# Substitutions in a minibinder against a Peribacillus SLAP domain-containing protein

The target was a SLAP domain-containing protein from Peribacillus.

Target sequence: MSFFGKRDKGVNERENILASDGHNVHNPDVTVHTSLMFHKDWETSKQEEYVYKFHHQRLPALKPNQISISGVKLTRVEDDVIIVAFLRNSLGKAVLFDIVDLLLVDGNGKLLAKKAFDLSKLGEIPALSSMPWRFLFEEGDMLAESIPDEDWKIAFEWKR

Starting binder sequence: MEFLHKEEFTVEAKSGDKVRVIAEIYDASESDDTPFARVRYHLDLGGKKLETSPLHLVKPGQTLEEFIEDVKFFAAKAADLLVEHLRR

Computed backbone of the complex, before any changes:
């Protein structure tokens, strides 16, 4: 039980917001932070929103005029995999996705799964905004025999 | 990661389905300043399974019993996801 109820309050969170891999060498004037939002259908308990806000704050800051899709969580349901990823838009204008190919890769860059997703129902992602979304990879979309629990990343290809 | 605790319980999905849950809690802190736990969830509804291993922030001063409340809340949401997946 010593792990619970004995932690130093408050100090860890303040110091952790400054942590980086030896300080991010990017010029602060060229980095952009987006505001996290949730789609109407995403749903929300206050606790779930807190968790996603925390994960979002830990992502590297974007460059200006950048689109990023970053994996957050993997859930297995039977032989299928559901990936939650943040869609982040640092452009000064809204972006409307249509067909995007998402690639699930392991830590060595091996392609584990690939699927085209029609994101038109998502609507526009406003300027300087981020949004989590769920992506279902069914067993038929798998290109590898297994997907690791933790050593995975999302890459994307958007043909527009 | 260091194993801390295993909790077994049942949650009721919004559908009314009762889902069995095993939650395994690990200390996933990377340094003394990062109080994270990783929780491996195993949900089972009549042989149909959901597994996920999210990180949870451990709040300052949070007891194990209080953290287990967060675990049960998350598991209820995962149970809804399992049921929705099976009915699609």
């Amino acid at each position: 039980m010593s792990f619970f109820g004995k932690r130093d309050k408050g100090v860890n969170e303040r110091e952790n917001i400054l942590a980086s891999d030896g300080h991010n060498v990017h010029n602060p004037d060229v980095t952009v932070h987006t505001s996290l939002m949730f789609h109407k259908d995403w749903e929300t308990s206050k606790q779930e929103e807190y968790v996603y806000k925390f994960h979002h704050q830990r992502l590297p800051a974007l460059k200006p005029n950048q689109i990023s899709i970053s994996g957050v969580k993997l859930t297995r349901v039977e032989d299928d995999v559901i990936i939650v990823a943040f869609l982040r838009n640092s452009l000064g204008k809204a972006v409307l996705f249509d067909i995007v190919d998402l690639l699930l890769v392991d830590g060595n860059g091996k392609l584990l799964a690939k699927k085209a997703f029609d994101l038109s129902k998502l609507g526009e992602i406003p300027a300087l905004s981020s949004m989590p979304w769920r992506f279902l990879f069914e067993e038929g979309d798998m290109l590898a025999e297994s997907i690791p629990d933790e050593d995975w990343k999302i890459a994307f290809e958007w043909k527009r | 990661m260091e194993f801390l605790h295993k909790e077994e319980f049942t949650v009721e999905a919004k559908s009314g389905d009762k889902v069995r849950v095993i939650a395994e809690i690990y200390d996933a802190s990377e340094s003394d300043d990062t109080p994270f736990a990783r929780v491996r969830y195993h949900l089972d509804l009549g042989g149909k399974k959901l597994e996920t291993s999210p990180l949870h922030l451990v709040k300052p001063g949070q007891t194990l019993e209080e953290f287990i409340e967060d675990v049960k809340f998350f598991a209820a949401k995962a149970a809804d996801l399992l049921v929705e997946h099976l009915r699609r």

All structures and binding effects here were predicted, and experiments might show otherwise.

## The binder's C-terminus and fourth strand

The binder with proline in place of Arg88 was predicted to bind more weakly than the starting sequence, which remained the baseline. At the end of the chain, Arg88 had formed salt bridges with the target's Asp80 and Glu138. Proline made no lasting contact and the binder shifted, suggesting that a positive charge helped anchor it at this acidic patch.

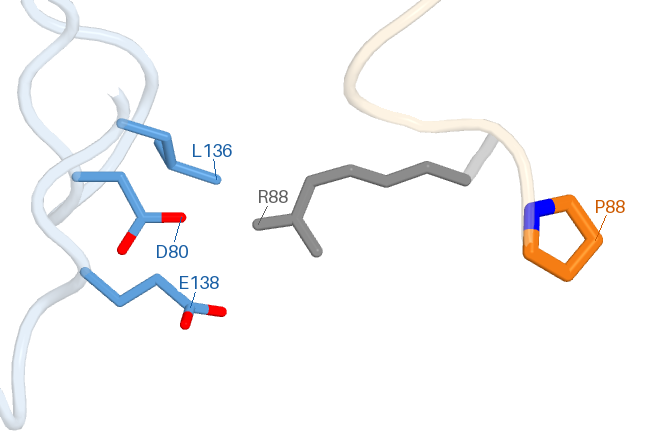
Proline in place of Arg88, with the old side chain gray, the new one orange, and target residues Asp80, Leu136 and Glu138 blue. These views use one predicted model apiece and draw its polar contacts as dashes; the text counts only contacts that most of the models share.

With aspartate in place of Glu51, predicted binding stayed flat, and the substitution was not kept. This residue of the binder's fourth strand formed a backbone-to-backbone hydrogen bond with the target's Arg76. Aspartate preserved the bond and also rested against Arg76, so side-chain length seemed to matter little.

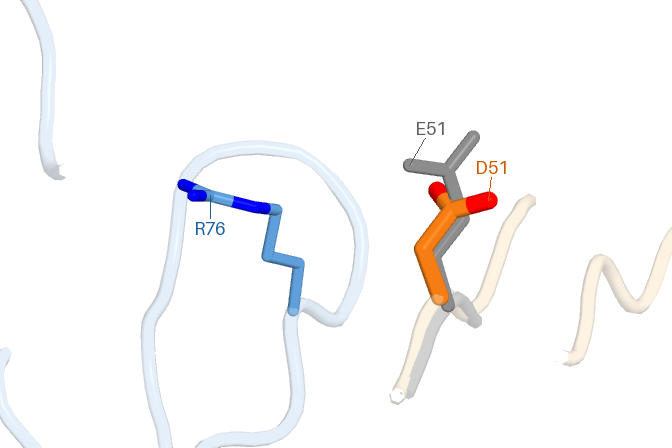
Aspartate in place of Glu51, beside target Arg76.

The prediction for glutamate in place of Leu50 was a large loss of affinity. Also on the fourth strand, Leu50 had lain against the target's Thr75 and Val77, whereas the new design could not be placed reliably on the target. The likely cause was the cost of burying a charge against a largely nonpolar surface.

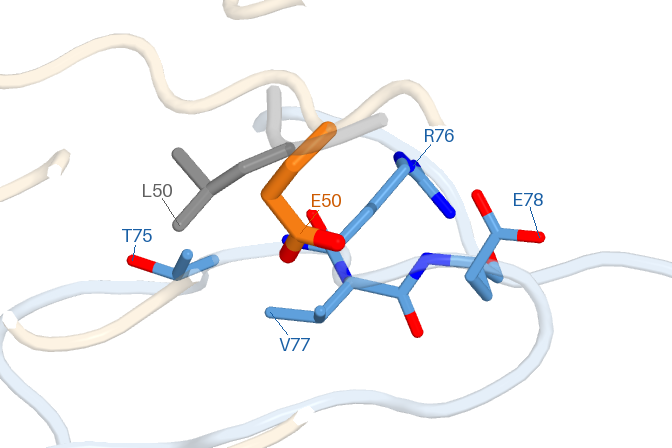
Glutamate in place of Leu50, laid onto the baseline pose beside target Thr75, Arg76, Val77 and Glu78.

With proline in place of Asp32 and arginine in place of Lys48, computed affinity increased over the baseline. Binder position 32, in a loop, had no stable target contact before or after. On the fourth strand, arginine lay against the target's Glu78, as lysine had. Arginine may have suited that carboxylate better, or proline may have stiffened the loop, but their effects could not be separated. Both entered the baseline.

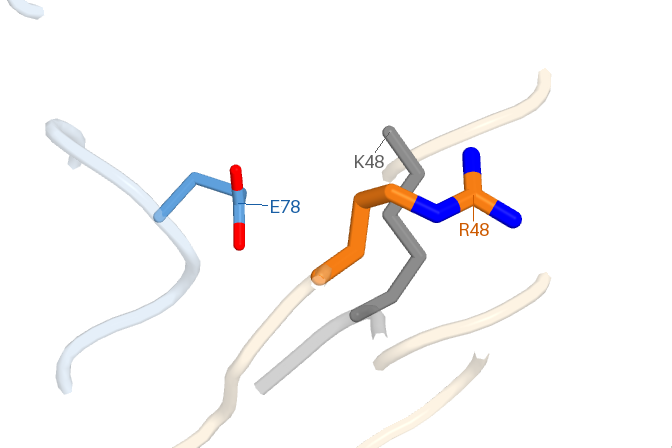
Arginine in place of Lys48, beside target Glu78.

The design with tryptophan in place of Phe36 and aspartate in place of Leu50 appeared, as modelled, to bind far less strongly than the baseline. Phe36, on the binder's third strand, had contacted the target's Val51 and Phe54, while Leu50 had covered target Thr75 and Val77. No dependable binding arrangement remained. An acid at position 50 was again suspect, although tryptophan's bulk could also have contributed.

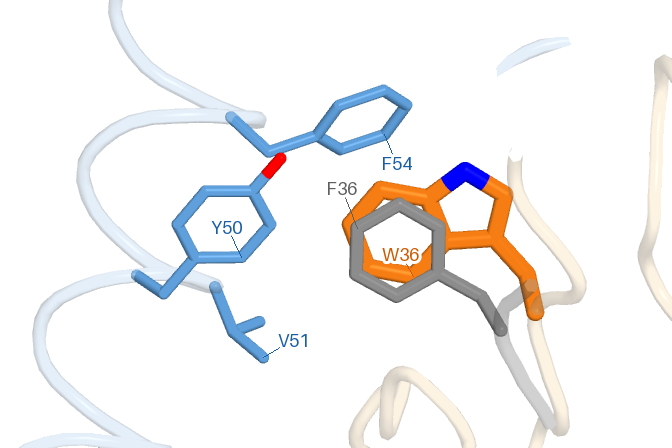
Tryptophan in place of Phe36, laid onto the baseline pose beside target Tyr50, Val51 and Phe54.

Proline in place of Glu51 gave a much weaker predicted binder than the baseline, with no well-defined position on the target. Proline lacks an amide hydrogen and fits poorly in a strand. Unlike aspartate, it probably disrupted the backbone pairing with the target's Arg76.

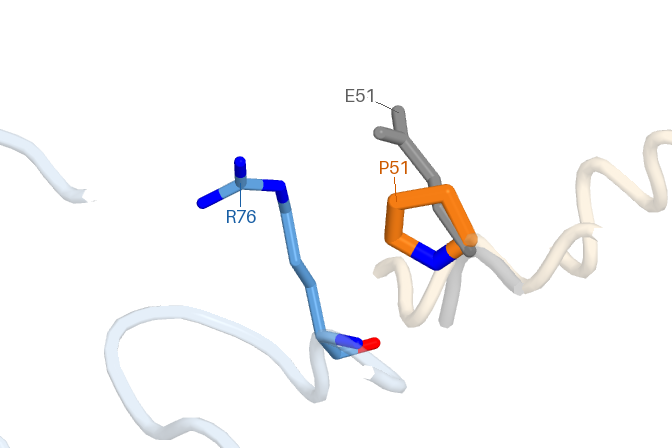
Proline in place of Glu51, laid onto the baseline pose beside target Arg76.

## The binder's helix

When the helix carried threonine in place of Asp70 and lysine in place of His85, predicted binding fell sharply. Either residue at position 70 only grazed the target's Gln47. His85 had nestled against the target's Val77, Asp80 and Leu136 and hydrogen-bonded to Asp80. Lysine merely brushed Val77 and Asp80, and the binder's Arg88 lost its salt bridge to target Glu138. These losses pointed toward position 85, without excluding an effect of threonine.

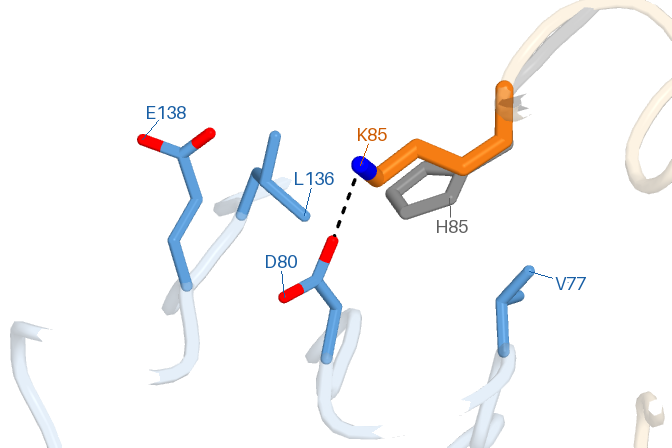
Lysine in place of His85, with the baseline laid onto the new pose near target Val77, Asp80, Leu136 and Glu138.

For serine in place of His85, the prediction was a loss of affinity. The binder adopted a different pose, leaving serine in only glancing contact with the target's Leu91, Lys93, Ala94 and Val95. Serine was presumably too small to supply the histidine ring's combination of packing and hydrogen bonding, and His85 stayed.

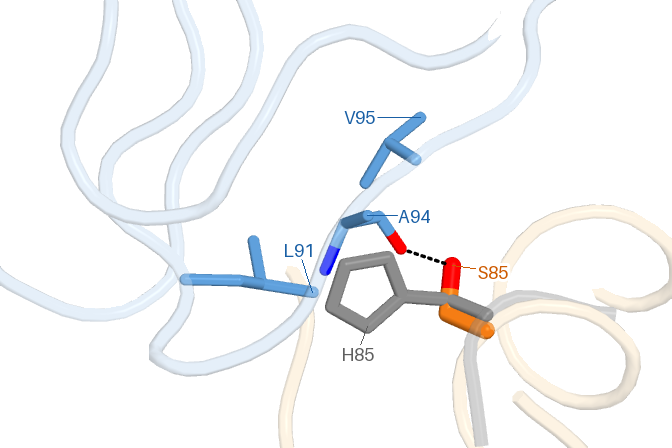
Serine in place of His85, with the baseline laid onto the new pose near target Leu91, Ala94 and Val95.

## The binder's sheet and loops

With tyrosine in place of Phe36 and proline in place of Glu51, computed affinity decreased greatly from the baseline. The original residues had provided packing against the target's Val51 and Phe54 and a backbone bond to its Arg76, but this design yielded no trustworthy complex. Since Pro51 alone had done similar damage, the effect of tyrosine remained unknown.

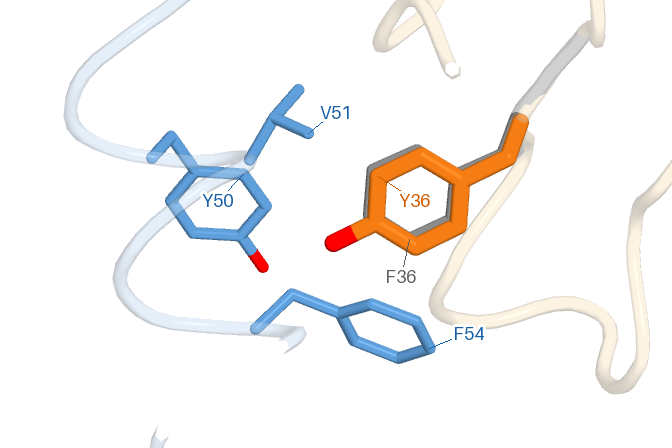
Tyrosine in place of Phe36, laid onto the baseline pose beside target Tyr50, Val51 and Phe54.

The design with methionine in place of Leu50 appeared in the prediction to bind more strongly, and it became the baseline. Methionine met the same target residues, Thr75 and Val77, while the binder's Leu81 lost contact with target Ile82. The contacts alone did not explain the gain. Possibly the flexible methionine fitted the patch better while preserving the nonpolar character that both acids lacked.

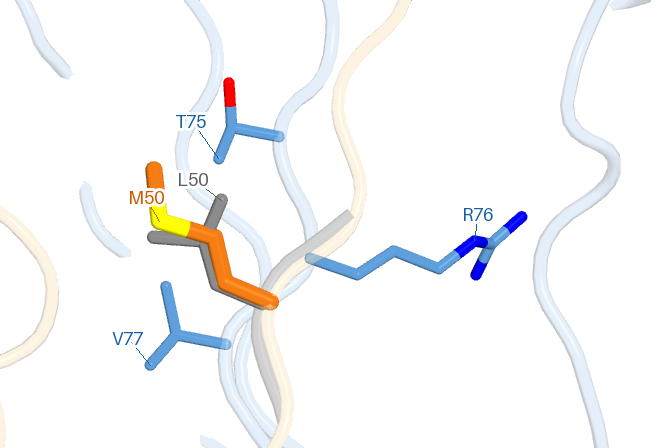
Methionine in place of Leu50, beside target Thr75, Arg76 and Val77.

Arginine in place of Glu30 gave a weaker predicted binder than the baseline. From a binder loop, Glu30 had formed a salt bridge with the target's Arg58, whereas arginine found no regular partner. Reversing the charge removed an attraction and may have added repulsion.

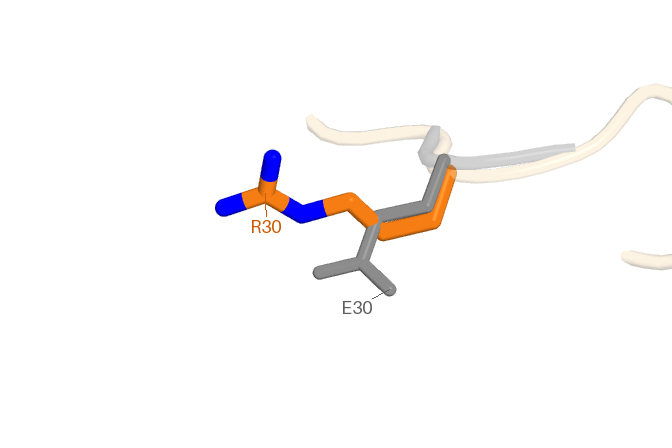
Arginine in place of Glu30, with the baseline laid onto the new pose and no target residue near enough to draw.

With histidine in place of Arg38 and asparagine in place of Gly47, predicted binding dropped steeply. Position 38, on the binder's third strand, had no persistent target contact in either design, and loop position 47 only skimmed the target's Glu78 in both. Nevertheless the binder moved, its Leu55 trading target His55 for Val51. The cause may have been indirect, such as an altered loop or sheet shape, and could not be assigned to either substitution.

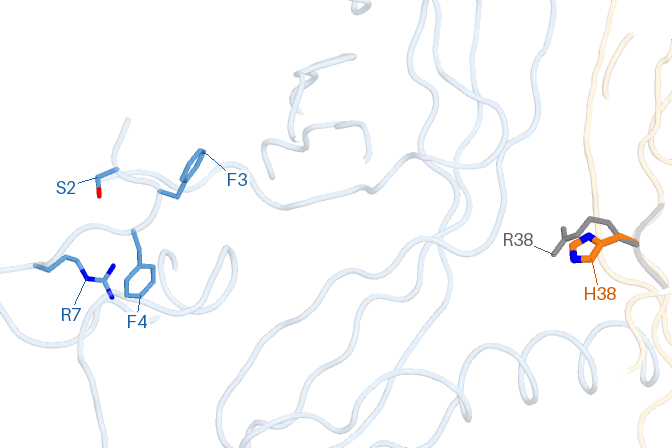
Histidine in place of Arg38, with target Ser2, Phe3, Phe4 and Arg7.

The prediction for leucine in place of Ser53 together with valine in place of Arg88 was a large loss of affinity. In a binder loop, Ser53 had scarcely reached the target's Leu74, whereas leucine lay against its Glu150. Valine formed neither of Arg88's salt bridges. The shifted binder gained a hydrogen bond from Thr52 to the backbone of target Leu74, and packing from Leu55 onto target Val51. These apparently could not offset the missing charge, although leucine may have carried its own cost.

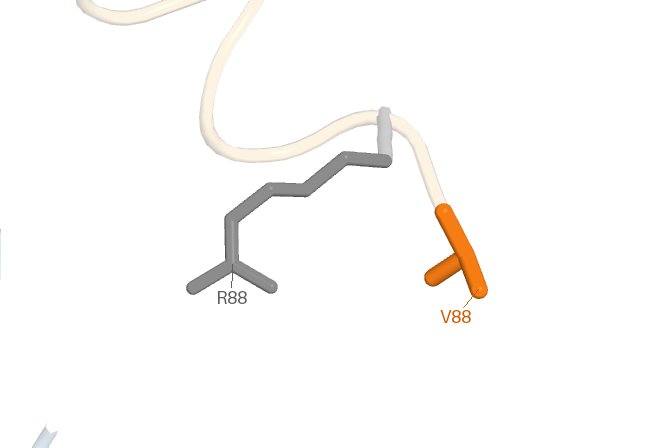
Valine in place of Arg88, with the baseline laid onto the new pose and no target residue near enough to draw.

With proline in place of Leu57, computed affinity increased over the baseline. On the binder's fifth strand, leucine had reached only the target's Tyr50, but proline met Tyr50, Val51 and Phe54. Its compact ring plausibly suited this aromatic, nonpolar helix face. The binder also gained a salt bridge from Lys14 to target Glu43, and packing from Phe36 and Arg38 onto target Arg58 and Glu150, respectively. Pro57 was carried forward.

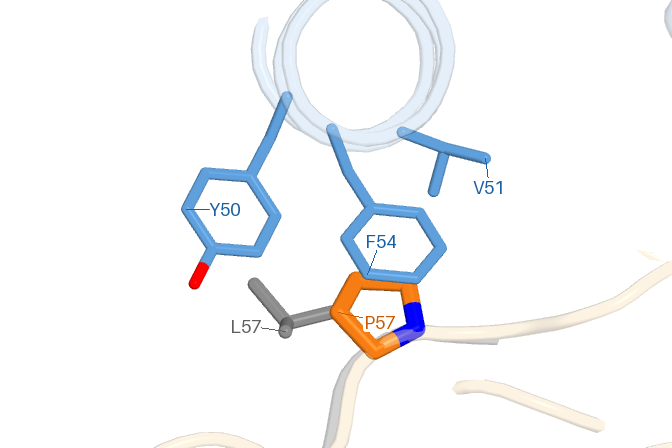
Proline in place of Leu57, with the baseline laid onto the new pose beside target Tyr50, Val51 and Phe54.

## The helix-to-helix contact

The design with phenylalanine in place of Glu2 and leucine in place of Lys77 appeared, as modelled, to bind about as strongly as the baseline. Position 2, on the binder's first strand, made no sustained target contact either way. On the helix, leucine leaned on the target's Glu48 as lysine had, while the binder's Asp70 lost a hydrogen bond to target Gln47. Neither substitution was kept.

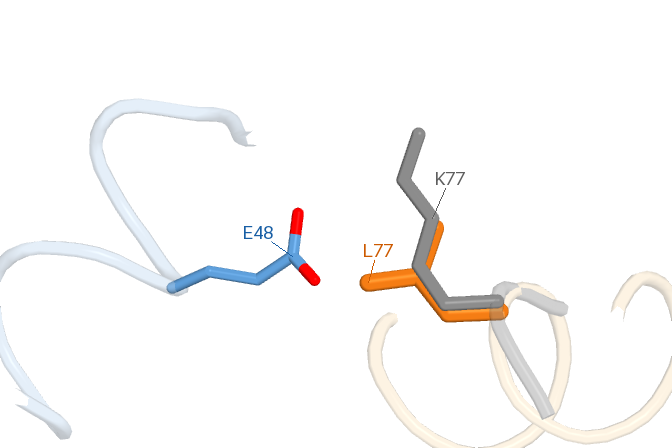
Leucine in place of Lys77, beside target Glu48.

Tyrosine in place of Phe74 gave a binder of comparable predicted strength, and the baseline stood. From the binder's helix, phenylalanine had touched the target's Gln47, Glu48 and Val51. Tyrosine retained Gln47 and Val51, suggesting that the ring did the work and the hydroxyl added little.

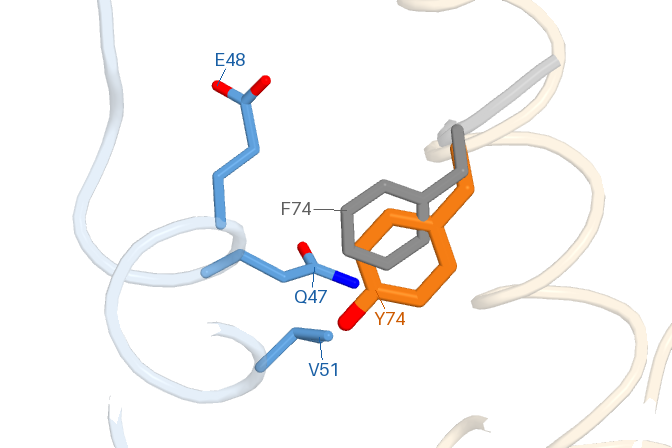
Tyrosine in place of Phe74, beside target Gln47, Glu48 and Val51.

When leucine in place of Lys77 was applied alone, predicted binding stayed level, and lysine was retained. Contact with the target's Glu48 persisted, so packing seemed to matter more than charge here. The binder's Lys14, Asp70 and Arg88 lost their respective contacts with target Glu43, Gln47 and Leu136 at no evident cost.

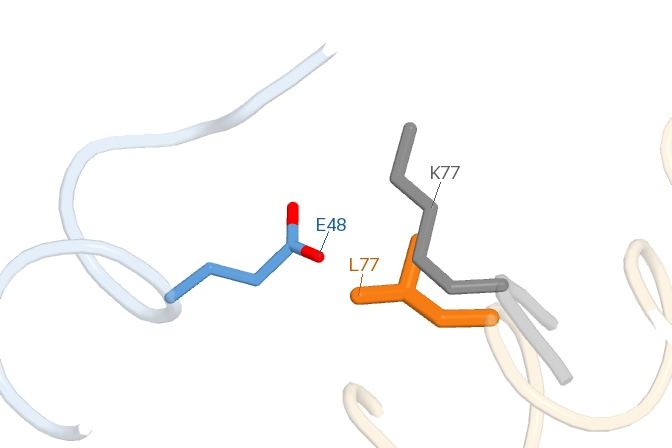
Leucine in place of Lys77, shown with target Glu48.

## The interface as a whole

The best design combined Pro32, Arg48, Met50 and Pro57. It was predicted to bind far better than the start, with a confidently modelled interface.

Best binder sequence: MEFLHKEEFTVEAKSGDKVRVIAEIYDASESPDTPFARVRYHLDLGGRKMETSPLHPVKPGQTLEEFIEDVKFFAAKAADLLVEHLRR

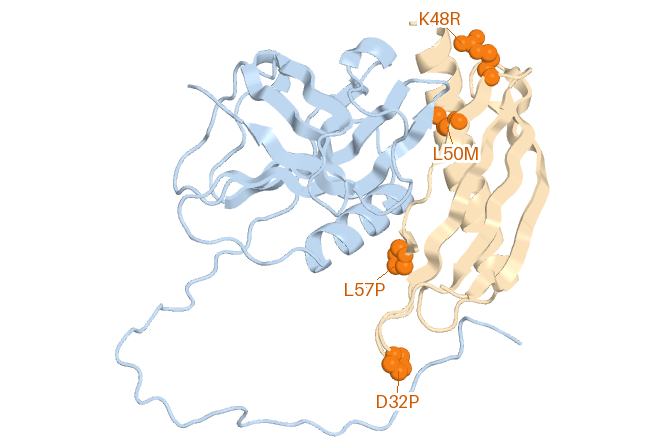
The final complex, with the target pale blue, the binder pale orange, and side chains that differ from the start as orange spheres.

The predictions favored a binder strand whose positions 49 and 51 paired with the backbone of the target's Glu78 and Arg76. Glutamate or aspartate served at 51, while position 50 needed a nonpolar side chain against target Thr75 and Val77, with methionine the best tried. Against the target's helix, they favored proline at 57, alongside Phe36 and either phenylalanine or tyrosine at 74.

Around this core, they favored binder His85 against target Val77, Asp80 and Leu136, and complementary charges: binder Arg88 near target Asp80 and Glu138, and binder Glu30 near target Arg58. The binder's Pro32 and Arg48 were supported only as a pair. The binder substitutions to avoid were an acid at 50, proline at 51, arginine at 30, histidine at 38 combined with asparagine at 47, and those that removed the ring at 85 or the positive charge at 88.